# Reading a nanobody interface with a DUF3006 protein

The target is a DUF3006 domain-containing protein from Halobacteria: MSETRVWLVYREYTDKGLLSLVYATPDGERVLHKERSLHAAEPTAATTIDEDTLEPVEGDERREQYRKEAERMMEQHDPEDVV

The starting binder is a nanobody: EVQLVESGGGLVQPGGSLRLSCAASRFTLSDYYNYWVRQAPGKGLEWVSEINQGGSEKKYPDSVKGRFTISRDNAKNTLYLQMNSLRPEDTAVYYCAASLGAQRNFPSLRSFNYRGQGTLVTVSS

Predicted starting complex, target first:
């Protein structure tokens, strides 16, 4: 129902040539996982998604890592910036 | 704002050695996997070394194994690449990079959370 903005915190080019992406809420507590073809449009710094689709981040260390990365992305970019 | 700065590149003769440095600012290298990658003129990106967060695992492709050594000084927040027995095919721009997770494929510098601007190494007579 409610939408929230999530910020790109990690990407990986996998062995199968796919792009794996992780977006996090600004507090680092919840994430959206996506996979895309390498031919898809390049990701932007942020995206808006239904909060109900987000998954909790497990582990205090991982939550803090994602919080720091989301903060950096928010400081350096507008949401629509291609990154 | 550049958060990784490479240095130590230059011109060296075949068989020579160079030590590259990569100083990190505004984040802690040991929270991430750290990488050296290189790009020769007109070629794609090639991975040349990885060190994990704890520093206990260091990995190299066969092309540089035994000649290159990655290391990290956590007190100085600086990554190093010792390159020995250099060959003309080692000529490239060398980049340091950091990623939250281990990378399995290296098509682009965009796959890293942090990356530098590169330092040129030329191996020639």
């Amino acid at each position: 129902m409610s939408e929230t903005r999530v910020w790109l915190v990690y990407r990986e080019y996998t062995d199968k040539g796919l792009l794996s992406l992780v977006y996090a809420t600004p507090d680092g507590e919840r994430v959206l996982h996506k996979e895309r073809s390498l031919h898809a449009a390049e990701p932007t710094a942020a995206t808006t998604i239904d909060e109900d689709t987000l998954e909790p981040v497990e582990g205090d260390e991982r939550r803090e890592q994602y919080r720091k990365e989301a903060e950096r992305m928010m400081e350096q970019h507008d949401p629509e910036d291609v990154v | 704002e550049v958060q990784l700065v490479e240095s130590g590149g230059g011109l060296v003769q075949p068989g020579g050695s160079l030590r590259l440095s990569c100083a990190a600012s505004r984040f802690t290298l040991s929270d991430y996997y750290n990488y050296w990658v290189r790009q020769a003129p007109g070629k794609g990106l090639e991975w040349v070394s990885e060190i994990n967060q704890g520093g206990s695992e260091k990995k190299y492709p066969d092309s540089v194994k035994g000649r290159f050594t990655i290391s990290r000084d956590n007190a100085k927040n600086t990554l190093y690449l010792q390159m020995n027995s250099l060959r003309p095919e080692d000529t490239a721009v060398y980049y340091c990079a950091a990623s939250l997770g281990a990378q399995r494929n290296f098509p682009s510098l965009r796959s890293f959370n942090y990356r530098g601007q590169g330092t040129l190494v030329t191996v020639s007579s």

The site combines target strand residues Val9 to Tyr13 with a helical face bearing Tyr66, Glu69 and Arg72, and loop residue Glu42. The nanobody meets it mainly through CDR3, with help from CDR1. Numbering is sequential along each chain and follows no antibody scheme.

Every structure and outcome here is computed, and none is measured. Each step is compared with the template, the best design so far, which changes only when a variant improves on it.

## G101L and R110V

What happens when CDR3 takes two aliphatic side chains, G101L and R110V? The pair is predicted to be harmful, leaving no reliable pose. Binder Gly101 only grazes target Tyr10, but Arg110 forms a salt bridge with target Glu42. Valine cannot replace that charge, which may explain the loss.

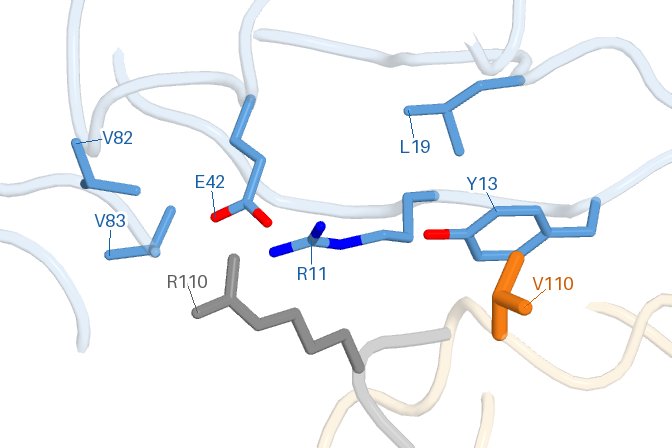
R110V laid onto the template's pose near target Arg11, Glu42 and Val83, with the old side chain gray, the new one orange and target residues blue. Only one of the repeated predictions is pictured each time, with dashes for its possible hydrogen bonds; the text counts only contacts that most of the models share.

## L100K and N105I

How do L100K and N105I fare? The calculation disfavors them and cannot place the binder with confidence. Lysine brings a charge where Leu100 rests against target Tyr10 and Tyr66, while isoleucine cannot make Asn105's side-chain hydrogen bond to the target's Thr14 backbone. Either could be costly.

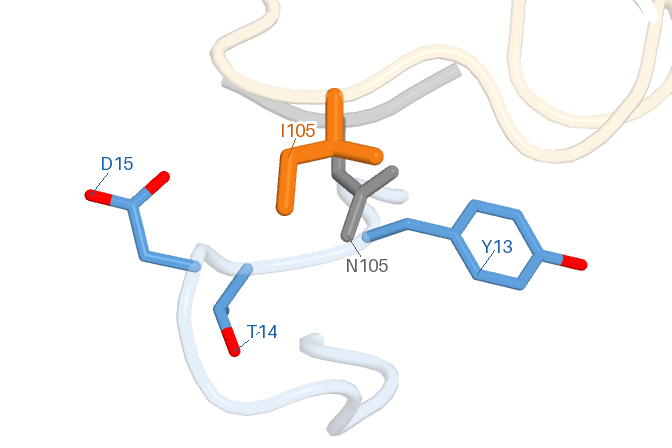
N105I laid onto the template's pose beside target Tyr13, Thr14 and Asp15.

## D31S and L100F

What about D31S with L100F? These are predicted to destabilize the complex, and the pose becomes uncertain. Binder Asp31 hardly reaches target Gln65 and Lys68, so suspicion falls on phenylalanine, perhaps too bulky for leucine's place.

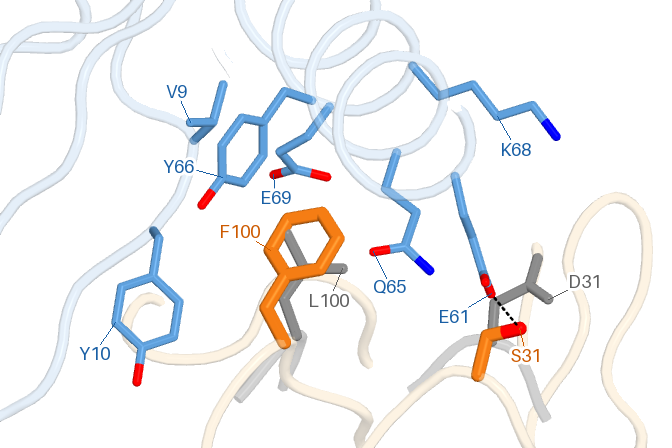
L100F and D31S with target Tyr10, Gln65, Tyr66, Lys68 and Glu69.

## Y32N and G101I

Does combining Y32N with G101I change anything? It is predicted to be harmless but no real gain, so the template stays. The binder adopts a different pose: Asn32 loses Tyr32's hydrogen bond and packing with target Glu69, while Ile101 lies against target Leu8, Arg11 and Met73. Gain and loss may cancel.

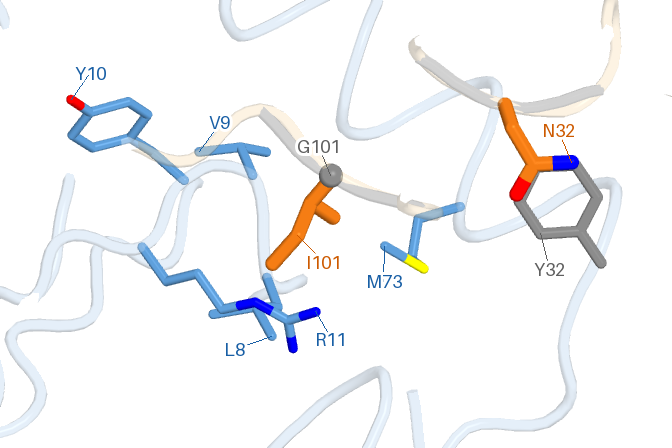
G101I and Y32N near target Leu8, Arg11 and Met73, with the old binder laid onto the new pose.

## L100W and N105P

What follows from L100W and N105P? The variant is disfavored by the calculation, with no dependable pose. Tryptophan may crowd the target tyrosines beside Leu100. Proline restricts the loop and lacks an amide hydrogen, so it could disturb Asn105's backbone pairing with target Tyr13.

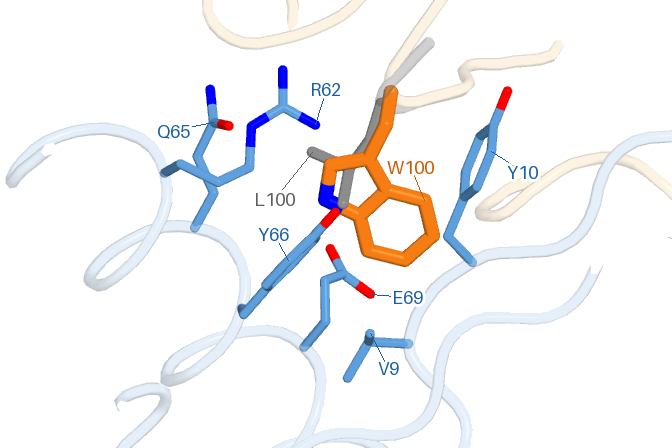
L100W laid onto the template's pose near target Tyr10, Gln65, Tyr66 and Glu69.

## G101Y and N113D

Do G101Y and N113D suit this site? Together they are predicted to be harmful, and the binder's placement is unresolved. Binder Asn113 hydrogen-bonds to target Glu69 and the Val9 backbone. Aspartate cannot donate those bonds and may repel Glu69, obscuring whatever the tyrosine does.

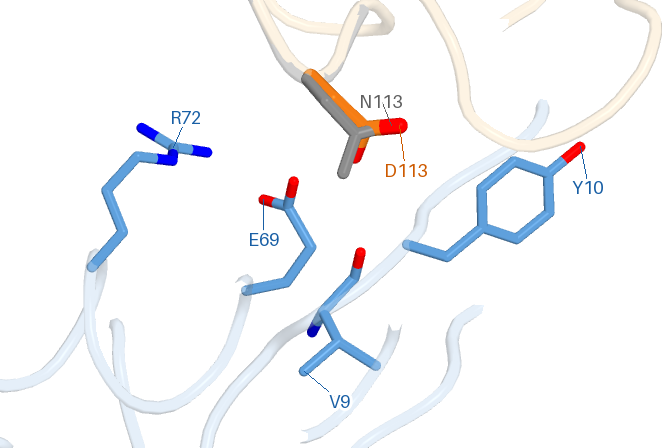
N113D laid onto the template's pose near target Val9, Glu69 and Arg72.

## G101F and F106P

What do G101F and F106P do? They are predicted to stabilize the complex greatly, and both enter the template. Where glycine offered almost nothing, Phe101 packs against target Tyr10, Arg62 and Tyr66, a surface well suited to an aromatic ring. Position 106 makes no lasting target contact before or after, though proline may help shape the loop, so the credit cannot be divided.

Elsewhere, binder Asp31 gains a salt bridge with target Lys68, Gln103 a hydrogen bond to target Tyr10, and Ser108 packing against target Tyr13. Binder Leu100, Asn105 and Arg110 give up contacts with target Gln65, Thr14 and Val83, respectively.

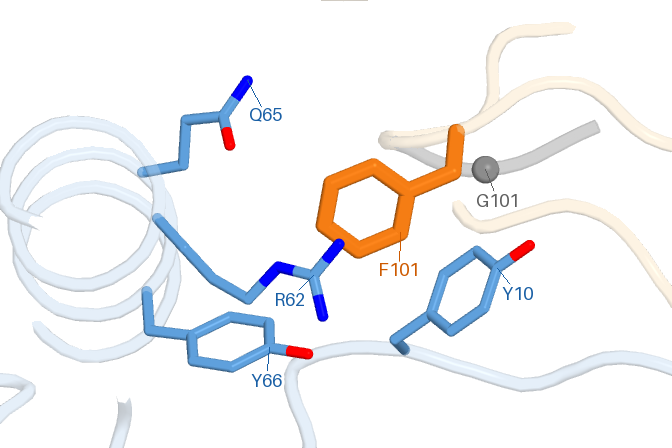
G101F with target Tyr10, Arg62, Gln65 and Tyr66.

## F27Y and S111F

How does the complex respond to F27Y and S111F? The pair is predicted to be helpful and is carried forward. Binder Ser111 lay against target Tyr13 alone, whereas Phe111 also reaches Glu12, Leu19 and Leu38, plausibly covering a largely hydrophobic patch. In CDR1, Tyr27 settles against target Arg72, which Phe27 only brushed. Both substitutions may contribute.

Binder Arg110 also picks up a backbone hydrogen bond to target Arg11, while the recently gained contacts of binder Gln103 and Ser108 disappear.

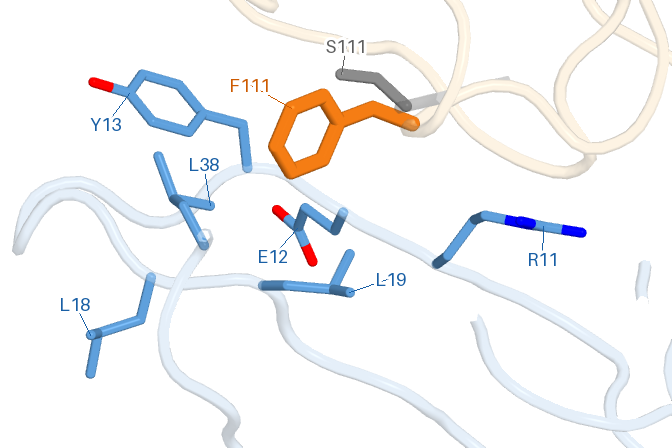
S111F with target Glu12, Tyr13, Leu19 and Leu38.

## Y32K and R110H

What should we expect of Y32K and R110H? The calculation strongly disfavors them and finds no convincing pose. Lysine might pair with target Glu69, but it gives up the Tyr32 ring that rests there. Histidine, shorter than arginine and mostly neutral, is probably a poor partner for target Glu42.

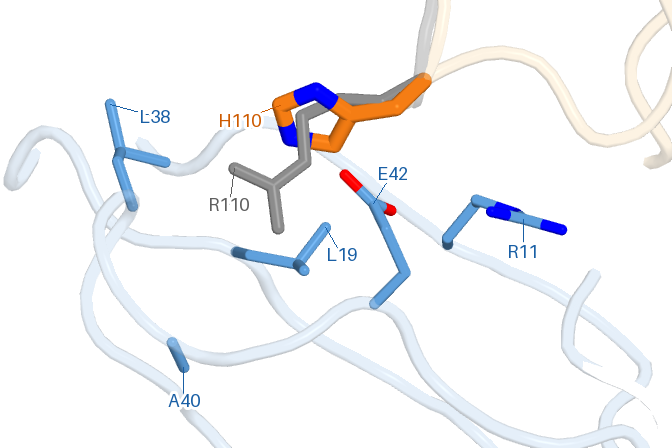
R110H laid onto the template's pose near target Arg11, Leu38 and Glu42.

## F101W and N105R

What comes of enlarging two side chains with F101W and N105R? The predicted effect is very harmful. Trp101 keeps the packing against target Tyr10, Arg62 and Tyr66 but loses Gln65, and binder Arg26 loses its backbone hydrogen bond to target Gln76. Position 105 now only skims target Tyr13 with either residue. These modest changes do not explain so large a drop.

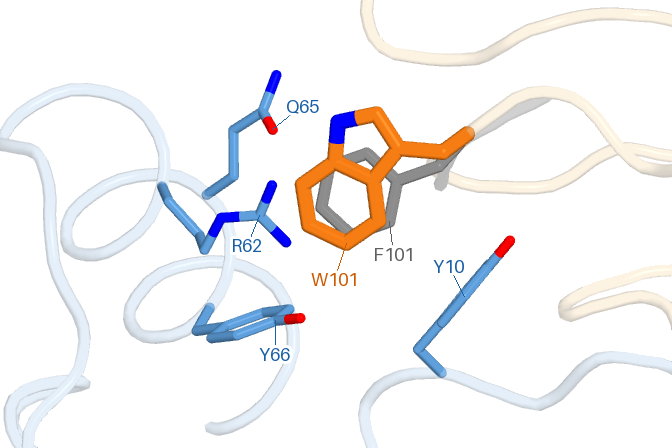
F101W with target Tyr10, Arg62, Gln65 and Tyr66.

## Y32K and L100Y

And if Y32K accompanies L100Y? This is predicted to destabilize the complex severely, leaving the pose in doubt. Binder Tyr32 is again taken from target Glu69, and a larger, more polar ring replaces Leu100 against target Tyr10 and Tyr66. Either may be responsible.

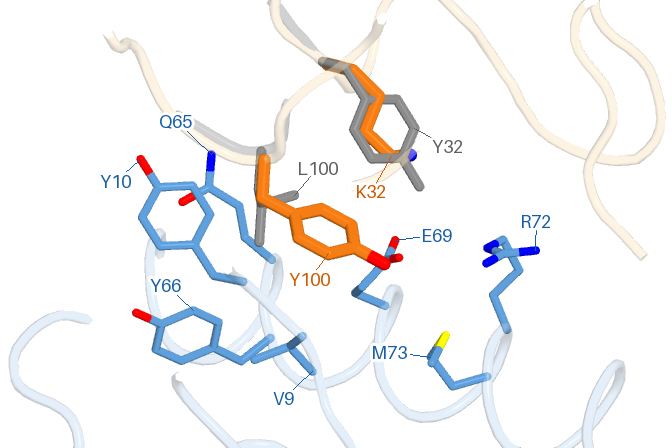
L100Y and Y32K laid onto the template's pose near target Tyr10, Tyr66 and Glu69.

## Q53T and R110W

How are Q53T and R110W received? They are heavily disfavored by the calculation, and no trustworthy pose emerges. Gln53 in CDR2 scarcely meets target Gln65. The likelier cause is losing binder Arg110, with its salt bridge to target Glu42 and hydrogen bond to the target's Leu38 backbone.

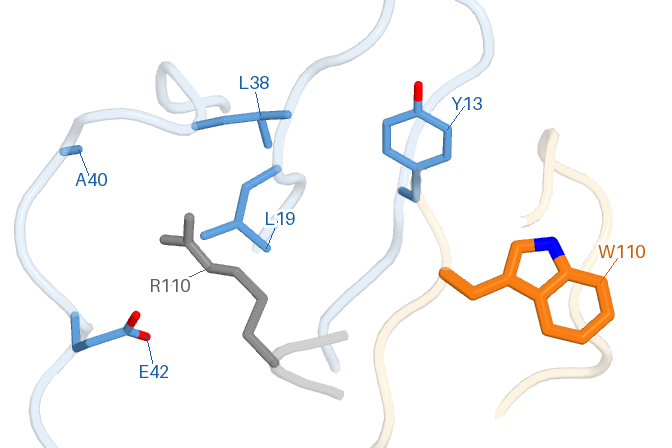
R110W laid onto the template's pose near target Leu19, Leu38 and Glu42.

## Y27D and R110L

Where do Y27D and R110L lead? They are predicted to be very harmful, with the binder's position uncertain. Aspartate could attract target Arg72 but removes the ring lying against it. Leucine might suit the nearby target leucines, yet like every replacement tried for Arg110, it offers target Glu42 no dependable positive charge.

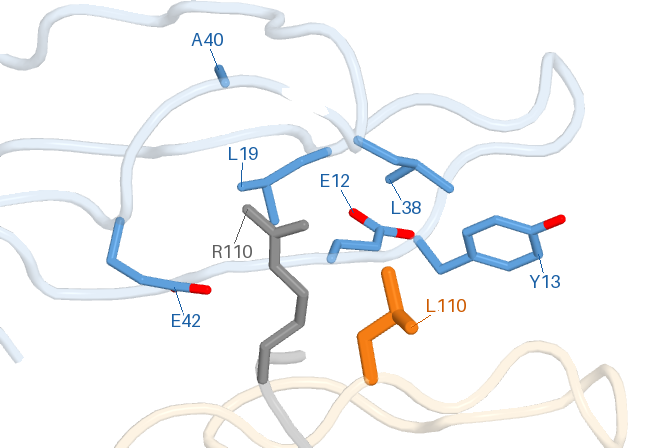
R110L laid onto the template's pose near target Leu19, Leu38 and Glu42.

## Y27W and P107I

Do Y27W and P107I improve the fit? The calculation disfavors the pair. Binder Tyr27 and Pro107 sit against target Arg72 and Tyr13, respectively. Trp27 only grazes Arg72, and Ile107 makes glancing contact with target Tyr13 and Leu38, so the larger side chains appear to fit less closely.

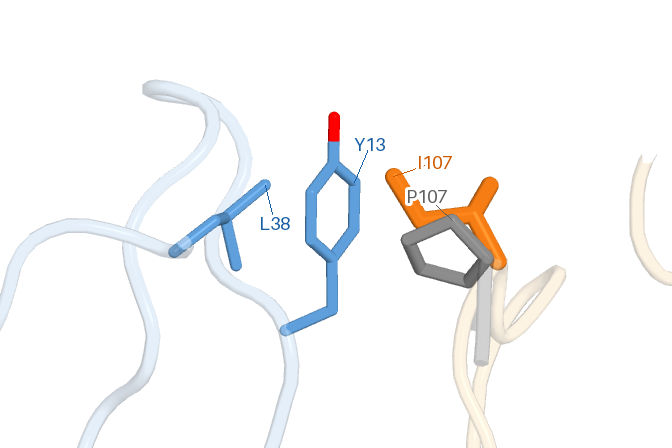
P107I with target Tyr13 and Leu38.

## L100M and Q103Y

What is the effect of L100M with Q103Y? A large destabilization is predicted, without a clear pose. Methionine is hydrophobic but lacks the branched shape that Leu100 presents to target Tyr10 and Tyr66. Tyrosine probably cannot reproduce Gln103's hydrogen bond to the target's Arg11 backbone.

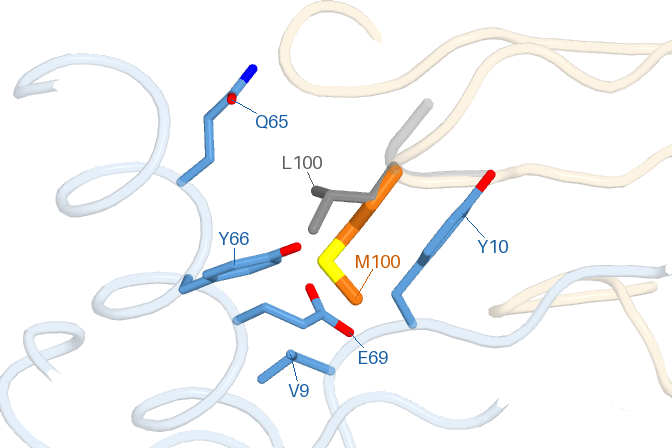
L100M laid onto the template's pose near target Tyr10 and Tyr66.

## Y32I and N113S

Can Y32I and N113S serve here? They are predicted to be highly harmful, and the binder cannot be reliably placed. Isoleucine lacks Tyr32's hydroxyl for target Glu69, and serine may be too short to reach the target's Val9 backbone as Asn113 does.

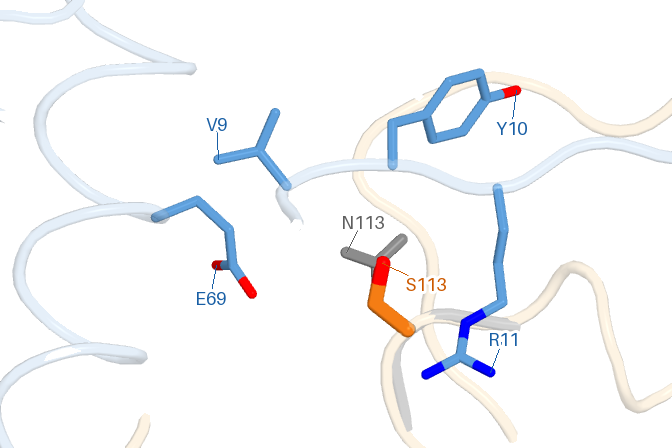
N113S laid onto the template's pose near target Val9 and Glu69.

## F112D and N113R

What happens on adding charges with F112D and N113R? The calculation strongly disfavors them and settles on no firm pose. Binder Phe112 has little contact with target Arg11 but may support its own loop. Arginine may be too long for Asn113's place beside the target's Val9 backbone.

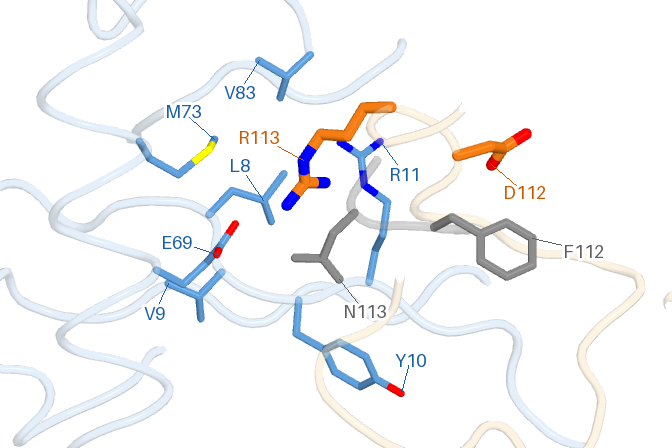
N113R and F112D laid onto the template's pose near target Val9, Arg11 and Glu69.

## What this target wants

The best design carries F27Y, G101F, F106P and S111F: EVQLVESGGGLVQPGGSLRLSCAASRYTLSDYYNYWVRQAPGKGLEWVSEINQGGSEKKYPDSVKGRFTISRDNAKNTLYLQMNSLRPEDTAVYYCAASLFAQRNPPSLRFFNYRGQGTLVTVSS

The calculation strongly favors it over the start, and its predicted interface is moderately confident.

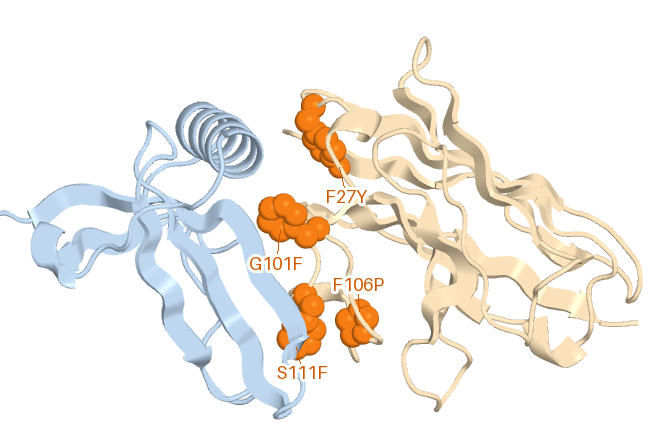
The whole final complex, with the target pale blue, the binder pale orange and the side chains changed by F27Y, G101F, F106P and S111F as orange spheres.

The predictions favor hydrophobic cover on two target patches: binder Leu100 and Phe101 over Tyr10 and Tyr66, and binder Pro107 and Phe111 around Tyr13, with Phe111 extending to Leu19 and Leu38. Binder Pro106 may support this arrangement indirectly.

Around that core, they favor matched polar partners. Binder Arg110 and Asp31 pair with target Glu42 and Lys68. Binder Tyr32 and Tyr114 hydrogen-bond to target Glu69, and Tyr27 rests on target Arg72. The amide side chains of binder Gln103 and Asn113 engage the target's strand backbone.

Variants that replace binder Leu100, Arg110 or Asn113 are consistently disfavored, as are those with tryptophan at 27 or 101. Losing Tyr32 is tolerated only in a different pose. Because substitutions come in pairs, each preference is an inference, but overall the predictions favor keeping these contacts and placing phenylalanine where a small residue leaves hydrophobic target surface uncovered.